The starting design was an antibody Fv modelled against a largely helical surface of a nucleotidyltransferase from a Poribacteria bacterium.

Target sequence: MKLADIQKTLAESKDEIRREYKAEIQGIFGSYARGDFHADSDLDLLADFGESASLFDLVGLEEFLEAQFGCKVDVVSRRALRKEVRDAVAKEMVRL

Starting design: VH: DVQLVEPGAELVQPGASVKMSCKASGYDISDYPMNWEKQRPGKGLEWIGNINEIFDYTNYDDKFKSKATLTIDTSSNTAYMQLSSLTSEDSAVYYCTRSYPLLPAYWGQGTSVTVSS VL: DIVMTQSQKFMSTSVGDRVSITCKASQNRRLRVAWYQQKPGQSPKALIYLASDRFTGVPDRFTGSGSGTDFTLTISNVQSEDLADYFCLQYTTHPYTFGGGTKLEIK

This is the structural model for those sequences.
């Protein structure tokens, strides 16, 4: 699975993601961004959620993207990103 | 324009296998999931499964896991479904459908499979 | 599996009427729901996706609505060419599941 194909799919889904899940994907991080992923690695995505978004929007977005990519997707809200991992995410993140 | 071309009819013997094609044009078949559906006369539609080449997955409804095999040939831009161990229950029209992005949005004309008694 | 139930098997109407076709899901959750039209001798054609969005080229007289477990396709100002089978689909979880269909007849 190529990073470019993931980026293209996310771009094509941008309007549905914003409208249905109140979110905007900011970038790809973790093993997929580093290129050291395995067959069962999660796809790690950083997202901004609107103020009215709930946990249902996050879970729904993960489910939607898992159906698209055929792998586990872990969506992390930028607001919820723990301080101790922020630098690591910023260094490795592939922006959309 | 997106088009999916399927053979119109297949007449097959009980116990045999049939492999039907779905030739895509207007896009690269590897870029989007291809679904397959079964429709018996006067019956509703049943989703058989889907396949995606770029993201390398295949999903089946459990009812079809031992019946259907989905493949893609990227060089010919063609999807295939093989049905095995045919019985009269398999006589139906079978559709291929391209997703948009997850919706089965673009439909072929269907292949009518008749399993002779 | 999520069962999609269309309790109306047949509906009869006249040109110019307004009809509503219903579809009920077996689970109360966020669902992606679509509606299809299948005219006699033809492949299904997508009308509605995400419960309420019209697919490209679909006339304004077709509207989708609903959430939770209850979904409706409404056809306003019915035309003679609307003679078809109509069915819903949930495409949220595998397996994707279709409603049993509603045959619309035009007097």
């Amino acid at each position: 699975m190529k990073l470019a194909d993931i980026q293209k799919t996310l771009a094509e889904s941008k309007d549905e993601i914003r409208r249905e899940y109140k979110a905007e994907i900011q970038g790809i991080f973790g093993s997929y961004a580093r290129g050291d992923f395995h067959a069962d690695s999660d796809l790690d995505l950083l997202a901004d959620f609107g103020e009215s978004a709930s946990l249902f929007d996050l879970v729904g977005l993960e489910e939607f993207l898992e159906a698209q990519f055929g792998c586990k997707v872990d969506v992390v809200s930028r607001r919820a990103l723990r301080k101790e991992v922020r630098d690591a995410v910023a260094k490795e993140m592939v922006r959309l | 324009d997106v088009q999916l071309v399927e053979p119109g009819a297949e007449l097959v013997q009980p116990g045999a296998s049939v492999k039907m094609s779905c030739k895509a044009s207007g896009y690269d078949i590897s870029d989007y999931p291809m679904n397959w559906e079964k429709q018996r006369p006067g019956k509703g539609l049943e989703w058989i499964g889907n396949i995606n080449e770029i993201f390398d997955y295949t999903n089946y409804d459990d009812k079809f896991k031992s019946k259907a095999t989905l493949t893609i040939d990227t060089s010919s831009n063609t999807a295939y479904m093989q049905l095995s161990s045919l019985t009269s229950e398999d006589s139906a029209v079978y559709y291929c459908t391209r997703s948009y992005p997850l919706l089965p949005a673009y439909w072929g004309q269907g292949t009518s499979v008749t399993v002779s008694s | 599996d999520i069962v999609m139930t269309q309790s109306q098997k047949f509906m009869s109407t006249s040109v110019g009427d307004r009809v509503s076709i219903t579809c009920k899901a077996s689970q109360n959750r966020r669902l992606r729901v679509a509606w299809y039209q299948q005219k006699p001798g033809q492949s299904p054609k997508a009308l509605i996706y995400l419960a309420s969005d019209r697919f490209t080229g679909v006339p304004d007289r077709f509207t989708g609505s609903g959430s939770g477990t209850d979904f409706t396709l409404t056809i306003s100002n019915v035309q003679s060419e609307d003679l078809a089978d109509y069915f819903c689909l949930q495409y949220t979880t595998h397996p994707y599941t279709f409603g049993g269909g509603t045959k619309l007849e035009i007097k």

Residues are numbered sequentially along each chain, not by an antibody scheme. All structures and binding outcomes were computed, and none was tested experimentally.

Heavy-chain CDR-H1 met target K8 and E12, CDR-H2 covered the target's N-terminus and the region around F69, and CDR-H3 lay against target F64, A67 and Q68. The light chain sat along target E16 to Y21 and formed salt bridges with target R19, D57 and E63. Each variant was compared with the reference, the best design up to that point.

## Variant 1: heavy-chain P101→I

Heavy-chain P101, in CDR-H3, rested against target F64. The verdict on P101→I was likely better binding, and it entered the reference. Isoleucine kept the same partner, perhaps fitting the ring better, while light-chain L50 lost contact with target E20.

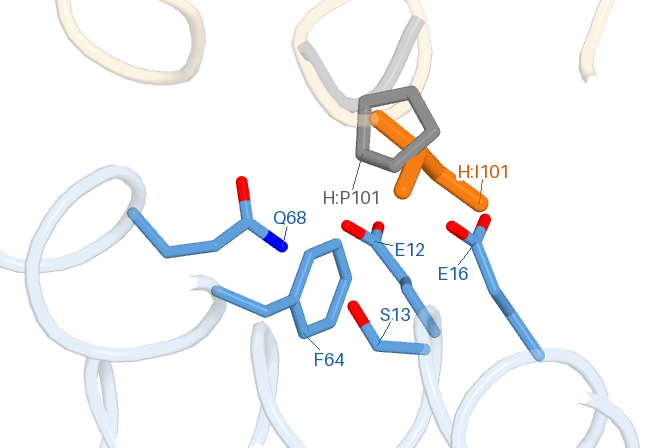
Heavy-chain P101→I near target E16 and F64, with the old side chain gray, the new one orange and target residues blue. Each close-up shows one of several predicted models, with close polar atoms joined by dashes; the text follows the consensus of the predictions, so the two can differ.

## Variant 2: heavy-chain Y57→F

Heavy-chain Y57, in CDR-H2, lay against target F69 and G70. The binder bearing Y57→F was predicted to engage the target about as tightly as the reference, which was retained. Phenylalanine preserved this packing, suggesting that the hydroxyl added little here.

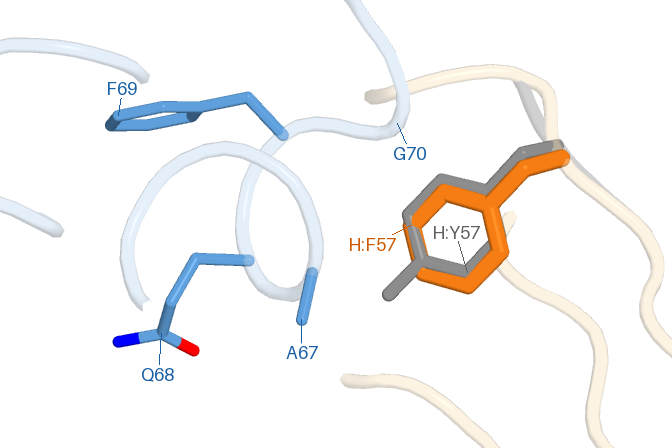
Heavy-chain Y57→F beside target F69 and G70.

## Variant 3: light-chain L50→V

Light-chain L50, in CDR-L2, touched target E16. After L50→V, the computed affinity was essentially the same, and the reference stood. Valine reached both E16 and E20, but light-chain D53 now lay near the similarly charged E20, possibly offsetting any gain.

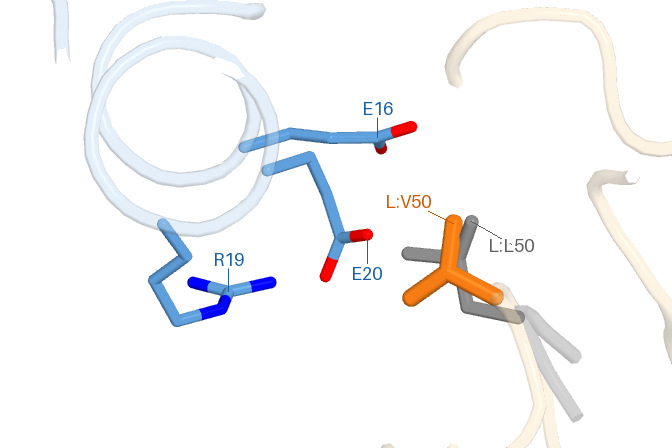
Light-chain L50→V with target E16, R19 and E20.

## Variant 4: heavy-chain P33→I

Heavy-chain P33, in CDR-H1, had no consistent partner on the target. Were P33→I adopted, the target would be expected to be held far more weakly. The variant could not be placed reliably. Direct contacts did not explain this, although proline may have maintained the loop's shape.

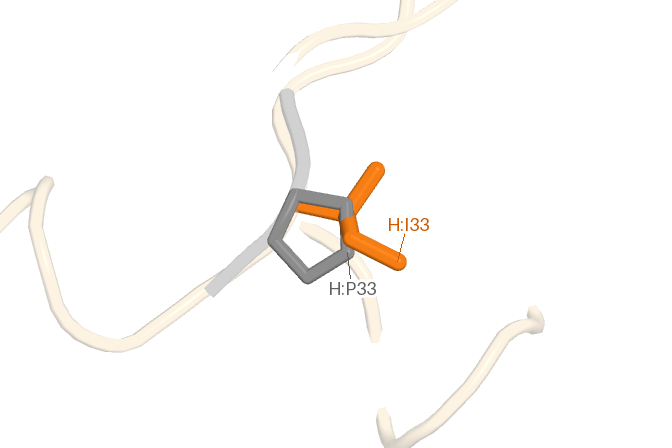
Heavy-chain P33→I overlaid on the reference, with no target residue near enough to draw.

## Variant 5: light-chain R32→V and L50→E

Light-chain R32, in CDR-L1, hydrogen-bonded to target Y21, while light-chain L50 touched target E16. With R32→V and L50→E, the modelled complex seemed far more loosely bound. No dependable binding geometry emerged. Removing a positive charge and adding a negative one probably suited this acidic surface poorly.

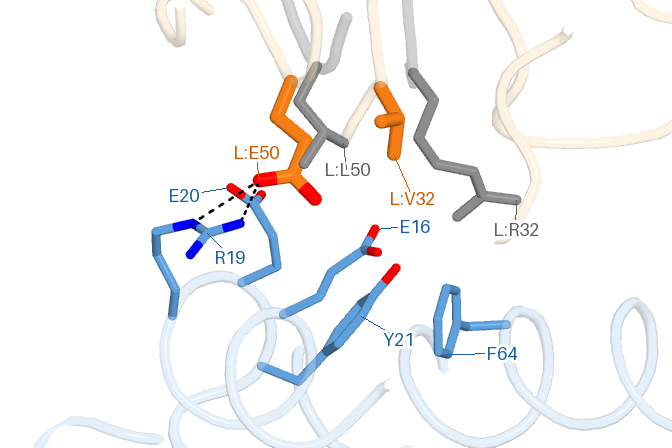
Light-chain R32→V and L50→E with target E16, E20 and Y21.

## Variant 6: heavy-chain F55→L and light-chain R32→Y

Heavy-chain F55, in CDR-H2, nestled among target M1, D5, I6, T9 and F69, and light-chain R32 bonded to target Y21. When F55→L and R32→Y were applied, predicted binding fell sharply. The binder's position became uncertain, and either mutation, or both, could have been responsible.

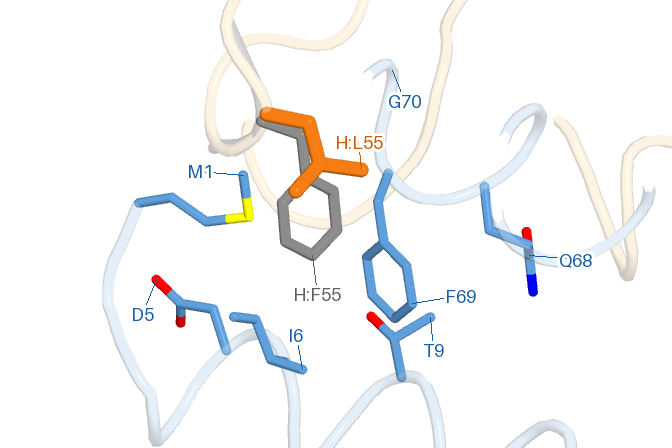
Heavy-chain F55→L overlaid on the reference, near target M1, I6 and F69.

## Variant 7: light-chain L50→E

Light-chain L50, which leaned on target E16, was next mutated alone. In short, L50→E likely worsened binding. The glutamate lay against target E16 and E20, and light-chain D53 also approached E20, suggesting charge repulsion. The loss was smaller than in variant 5, implying that R32→V had contributed there.

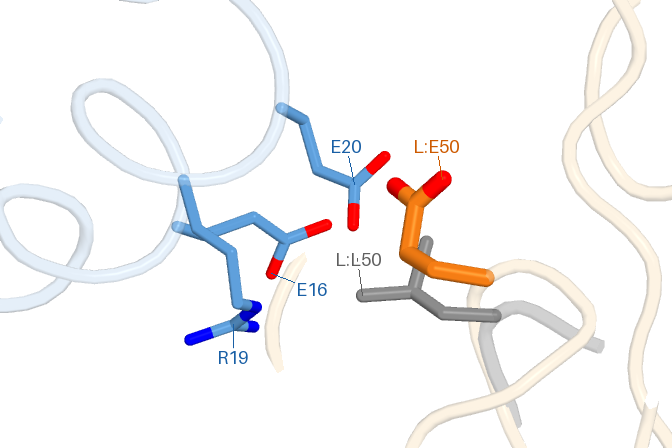
Light-chain L50→E with target E16, R19 and E20.

## Variant 8: light-chain R30→W

Light-chain R30, in CDR-L1, formed a salt bridge with target D57, hydrogen-bonded to the E20 backbone and touched Y21. The binder bearing R30→W was predicted to engage the target far less tightly than the reference. Tryptophan lay against E20 and Y21, but this packing apparently could not replace the lost polar interactions.

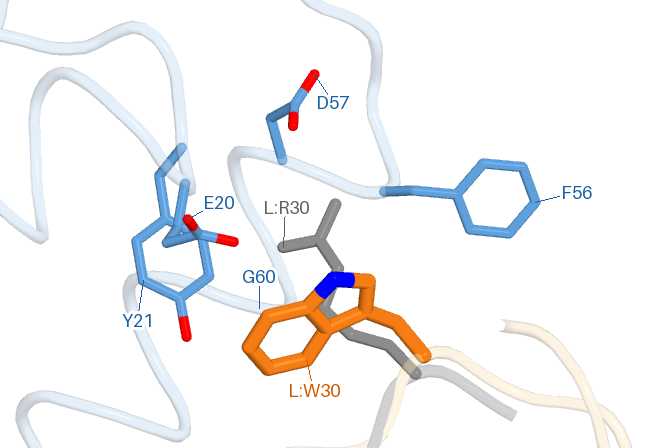
Light-chain R30→W with target E20, Y21 and D57.

## Variant 9: heavy-chain I101→N and light-chain L50→V

Heavy-chain I101 contacted target F64, and light-chain L50 contacted target E16. After I101→N and L50→V, the computed affinity was higher, and both were carried forward. Asparagine retained the F64 contact and added hydrogen bonds to target S13 and E16, while valine rested on E20. Since L50→V alone had been neutral, the gain probably came from the amide pairing with polar groups beside F64.

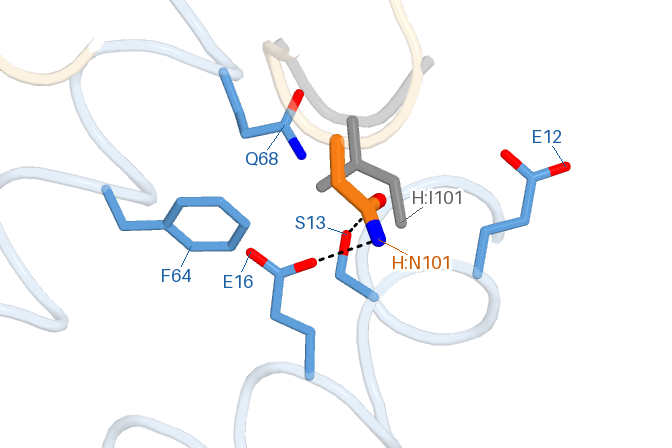
Heavy-chain I101→N with target S13, E16 and F64.

## Variant 10: heavy-chain F55→Y

The ring of heavy-chain F55 lay between the target's N-terminal residues and F69. Were F55→Y adopted, the target would be expected to be held about equally tightly, so phenylalanine stayed. Tyrosine still touched target M1, D5 and F69, and hydrogen-bonded to T9 and the backbones of D5 and I6. These bonds may merely have repaid the cost of removing water from the hydroxyl.

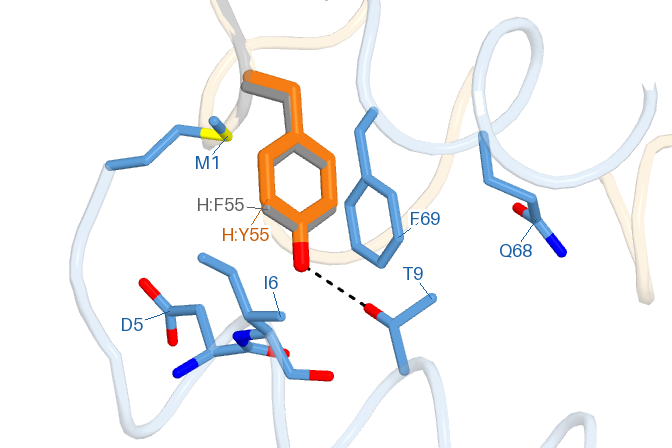
Heavy-chain F55→Y with target D5, I6, T9 and F69.

## Variant 11: heavy-chain I54→L

Heavy-chain I54, in CDR-H2, touched target D5. With I54→L, the modelled complex seemed about as tightly bound, and the reference was unchanged. Leucine made the same contact, so the position of the branch appeared unimportant.

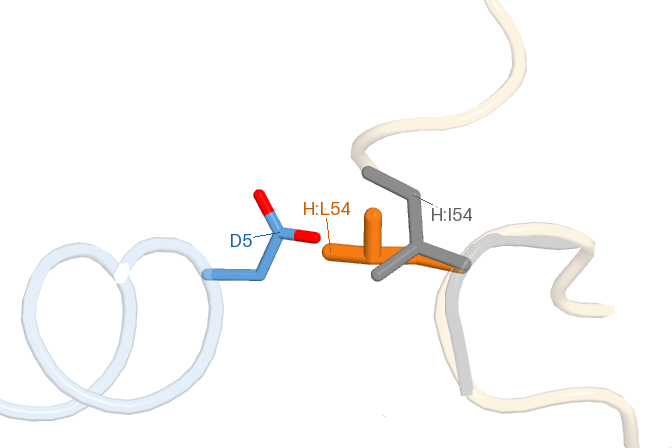
Heavy-chain I54→L beside target D5.

## Variant 12: light-chain R32→Q and V50→S

Light-chain R32 bonded to target Y21 and now also touched F64, while light-chain V50 met target E20. When R32→Q and V50→S were applied, predicted binding dropped steeply. The model yielded no trustworthy arrangement. Both replacements were smaller and may have sacrificed packing, but their effects could not be separated.

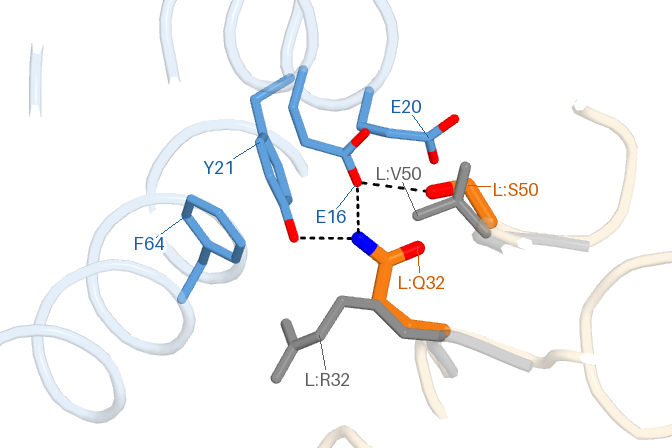
Light-chain R32→Q and V50→S with target E20, Y21 and F64.

## Variant 13: heavy-chain N101→H

Heavy-chain N101 hydrogen-bonded to target S13 and E16 and touched F64. The prediction for N101→H, in brief, was worse binding. Histidine bonded to E16 and the E12 backbone but lost S13 and F64, and heavy-chain F55 lost target T9. The bulkier ring probably fitted this site less well than the amide.

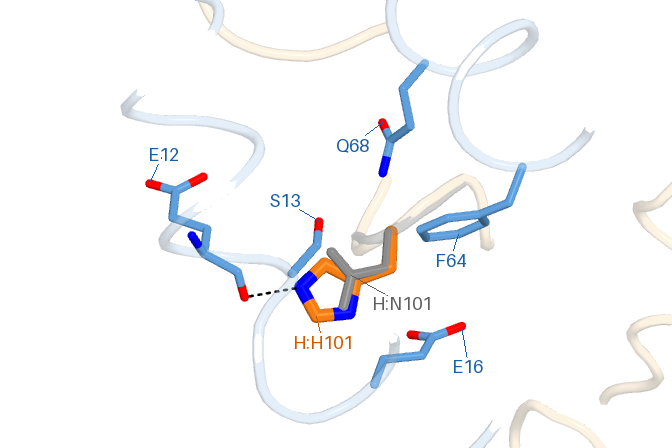
Heavy-chain N101→H with target E12, S13, E16 and F64.

## Variant 14: heavy-chain Y57→F and N101→G

Heavy-chain Y57 now bonded to the backbones of target A67 and Q68 besides touching F69 and G70, and heavy-chain N101 spanned target S13, E16 and F64. The binder bearing Y57→F and N101→G was predicted to engage the target far less tightly than the reference. Its placement was unreliable. Loss of the asparagine side chain was a plausible cause, although Y57→F had been neutral only in an earlier reference lacking those backbone bonds.

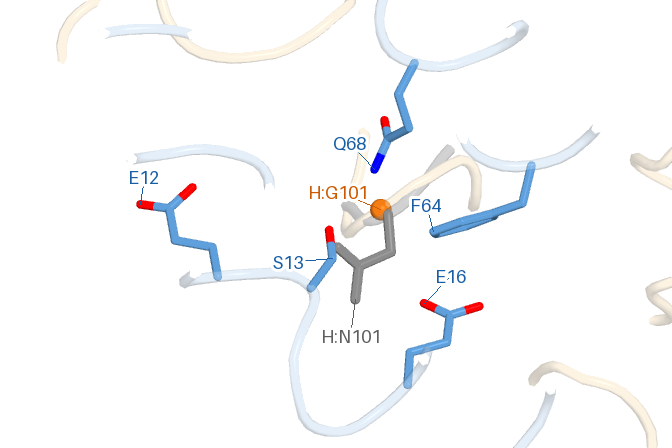
Heavy-chain N101→G with target S13, E16 and F64.

## Variant 15: light-chain R30→L and V50→Y

Light-chain R30 engaged target E20, Y21 and D57, and light-chain V50 touched E20. After R30→L and V50→Y, the computed affinity was much lower. Tyrosine hydrogen-bonded to target E16 and Y21, but leucine found no lasting partner, and light-chain R29 lost its salt bridge with target E63. Together with variant 8, this pointed to the missing arginine, without excluding a cost from tyrosine's bulk.

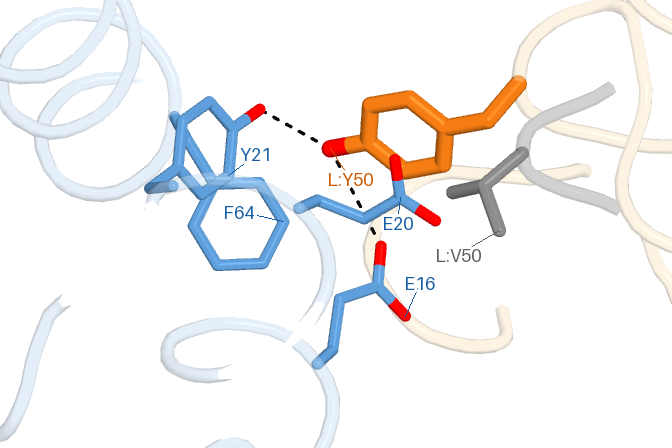
Light-chain V50→Y with target E16, E20 and Y21.

## Variant 16: heavy-chain N52→R

Heavy-chain N52, in CDR-H2, only grazed target Q68. Were N52→R adopted, the target would be expected to be held more tightly, and it therefore joined the reference. Arginine hydrogen-bonded to the side chain and backbone of Q68, and heavy-chain Y57 gained packing against the same residue. The longer side chain probably crossed a gap that asparagine could not.

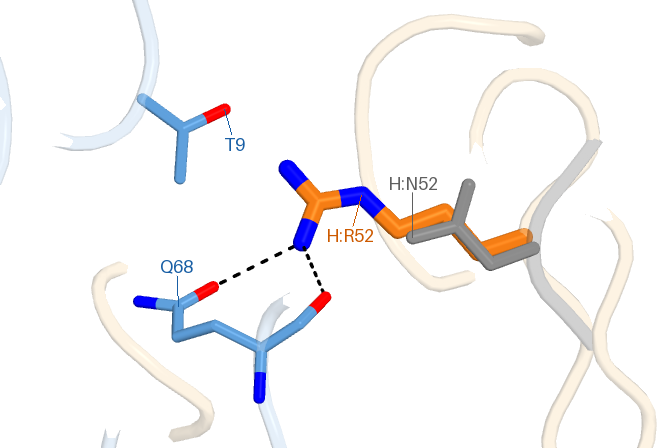
Heavy-chain N52→R with target T9 and Q68.

## Variant 17: heavy-chain F55→N

Heavy-chain F55 still contacted target M1, D5, I6, T9 and F69. When F55→N was applied, predicted binding went down greatly. No well-defined complex was obtained. A small amide presumably could not cover this largely hydrophobic patch as phenylalanine and tyrosine had.

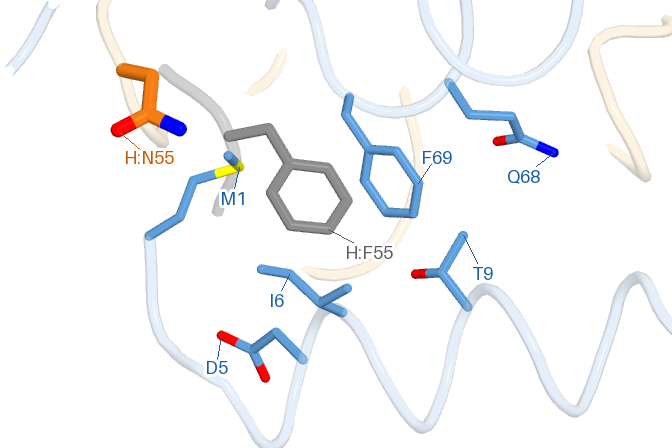
Heavy-chain F55→N overlaid on the reference, near target M1, I6 and F69.

## The final design and the target's preferences

The best design was variant 16, which carried heavy-chain N52→R and P101→N with light-chain L50→V. It was predicted to bind far better than the starting design, through a confidently modelled interface.

Final design: VH: DVQLVEPGAELVQPGASVKMSCKASGYDISDYPMNWEKQRPGKGLEWIGNIREIFDYTNYDDKFKSKATLTIDTSSNTAYMQLSSLTSEDSAVYYCTRSYNLLPAYWGQGTSVTVSS VL: DIVMTQSQKFMSTSVGDRVSITCKASQNRRLRVAWYQQKPGQSPKALIYVASDRFTGVPDRFTGSGSGTDFTLTISNVQSEDLADYFCLQYTTHPYTFGGGTKLEIK

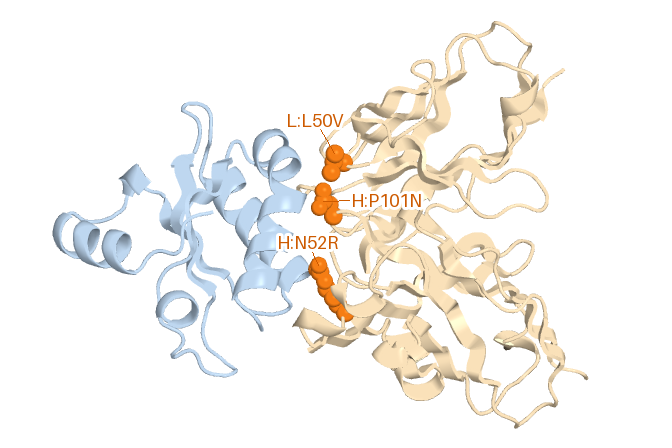
The final complex, with the target pale blue, the binder pale orange and side chains that differ from the start as orange spheres.

In the heavy chain, the predictions favored an aromatic ring at position 55 against the target's N-terminus and F69, and a long hydrogen-bond donor at 52 to reach target Q68. At 101 they favored a compact amide that bonded to target S13 and E16 while touching F64. Conservative single mutations at 54 and 57 made little difference, whereas P33 was best retained despite lacking a steady contact.

In the light chain, they favored arginine at 30 for target D57, and probably also at 32, near target Y21 and F64, although R32 was never mutated alone. Position 50 accepted leucine or valine. The changes to avoid were an added acidic residue facing target E16 and E20, removal of those light-chain arginines, and a small polar side chain in place of heavy-chain F55.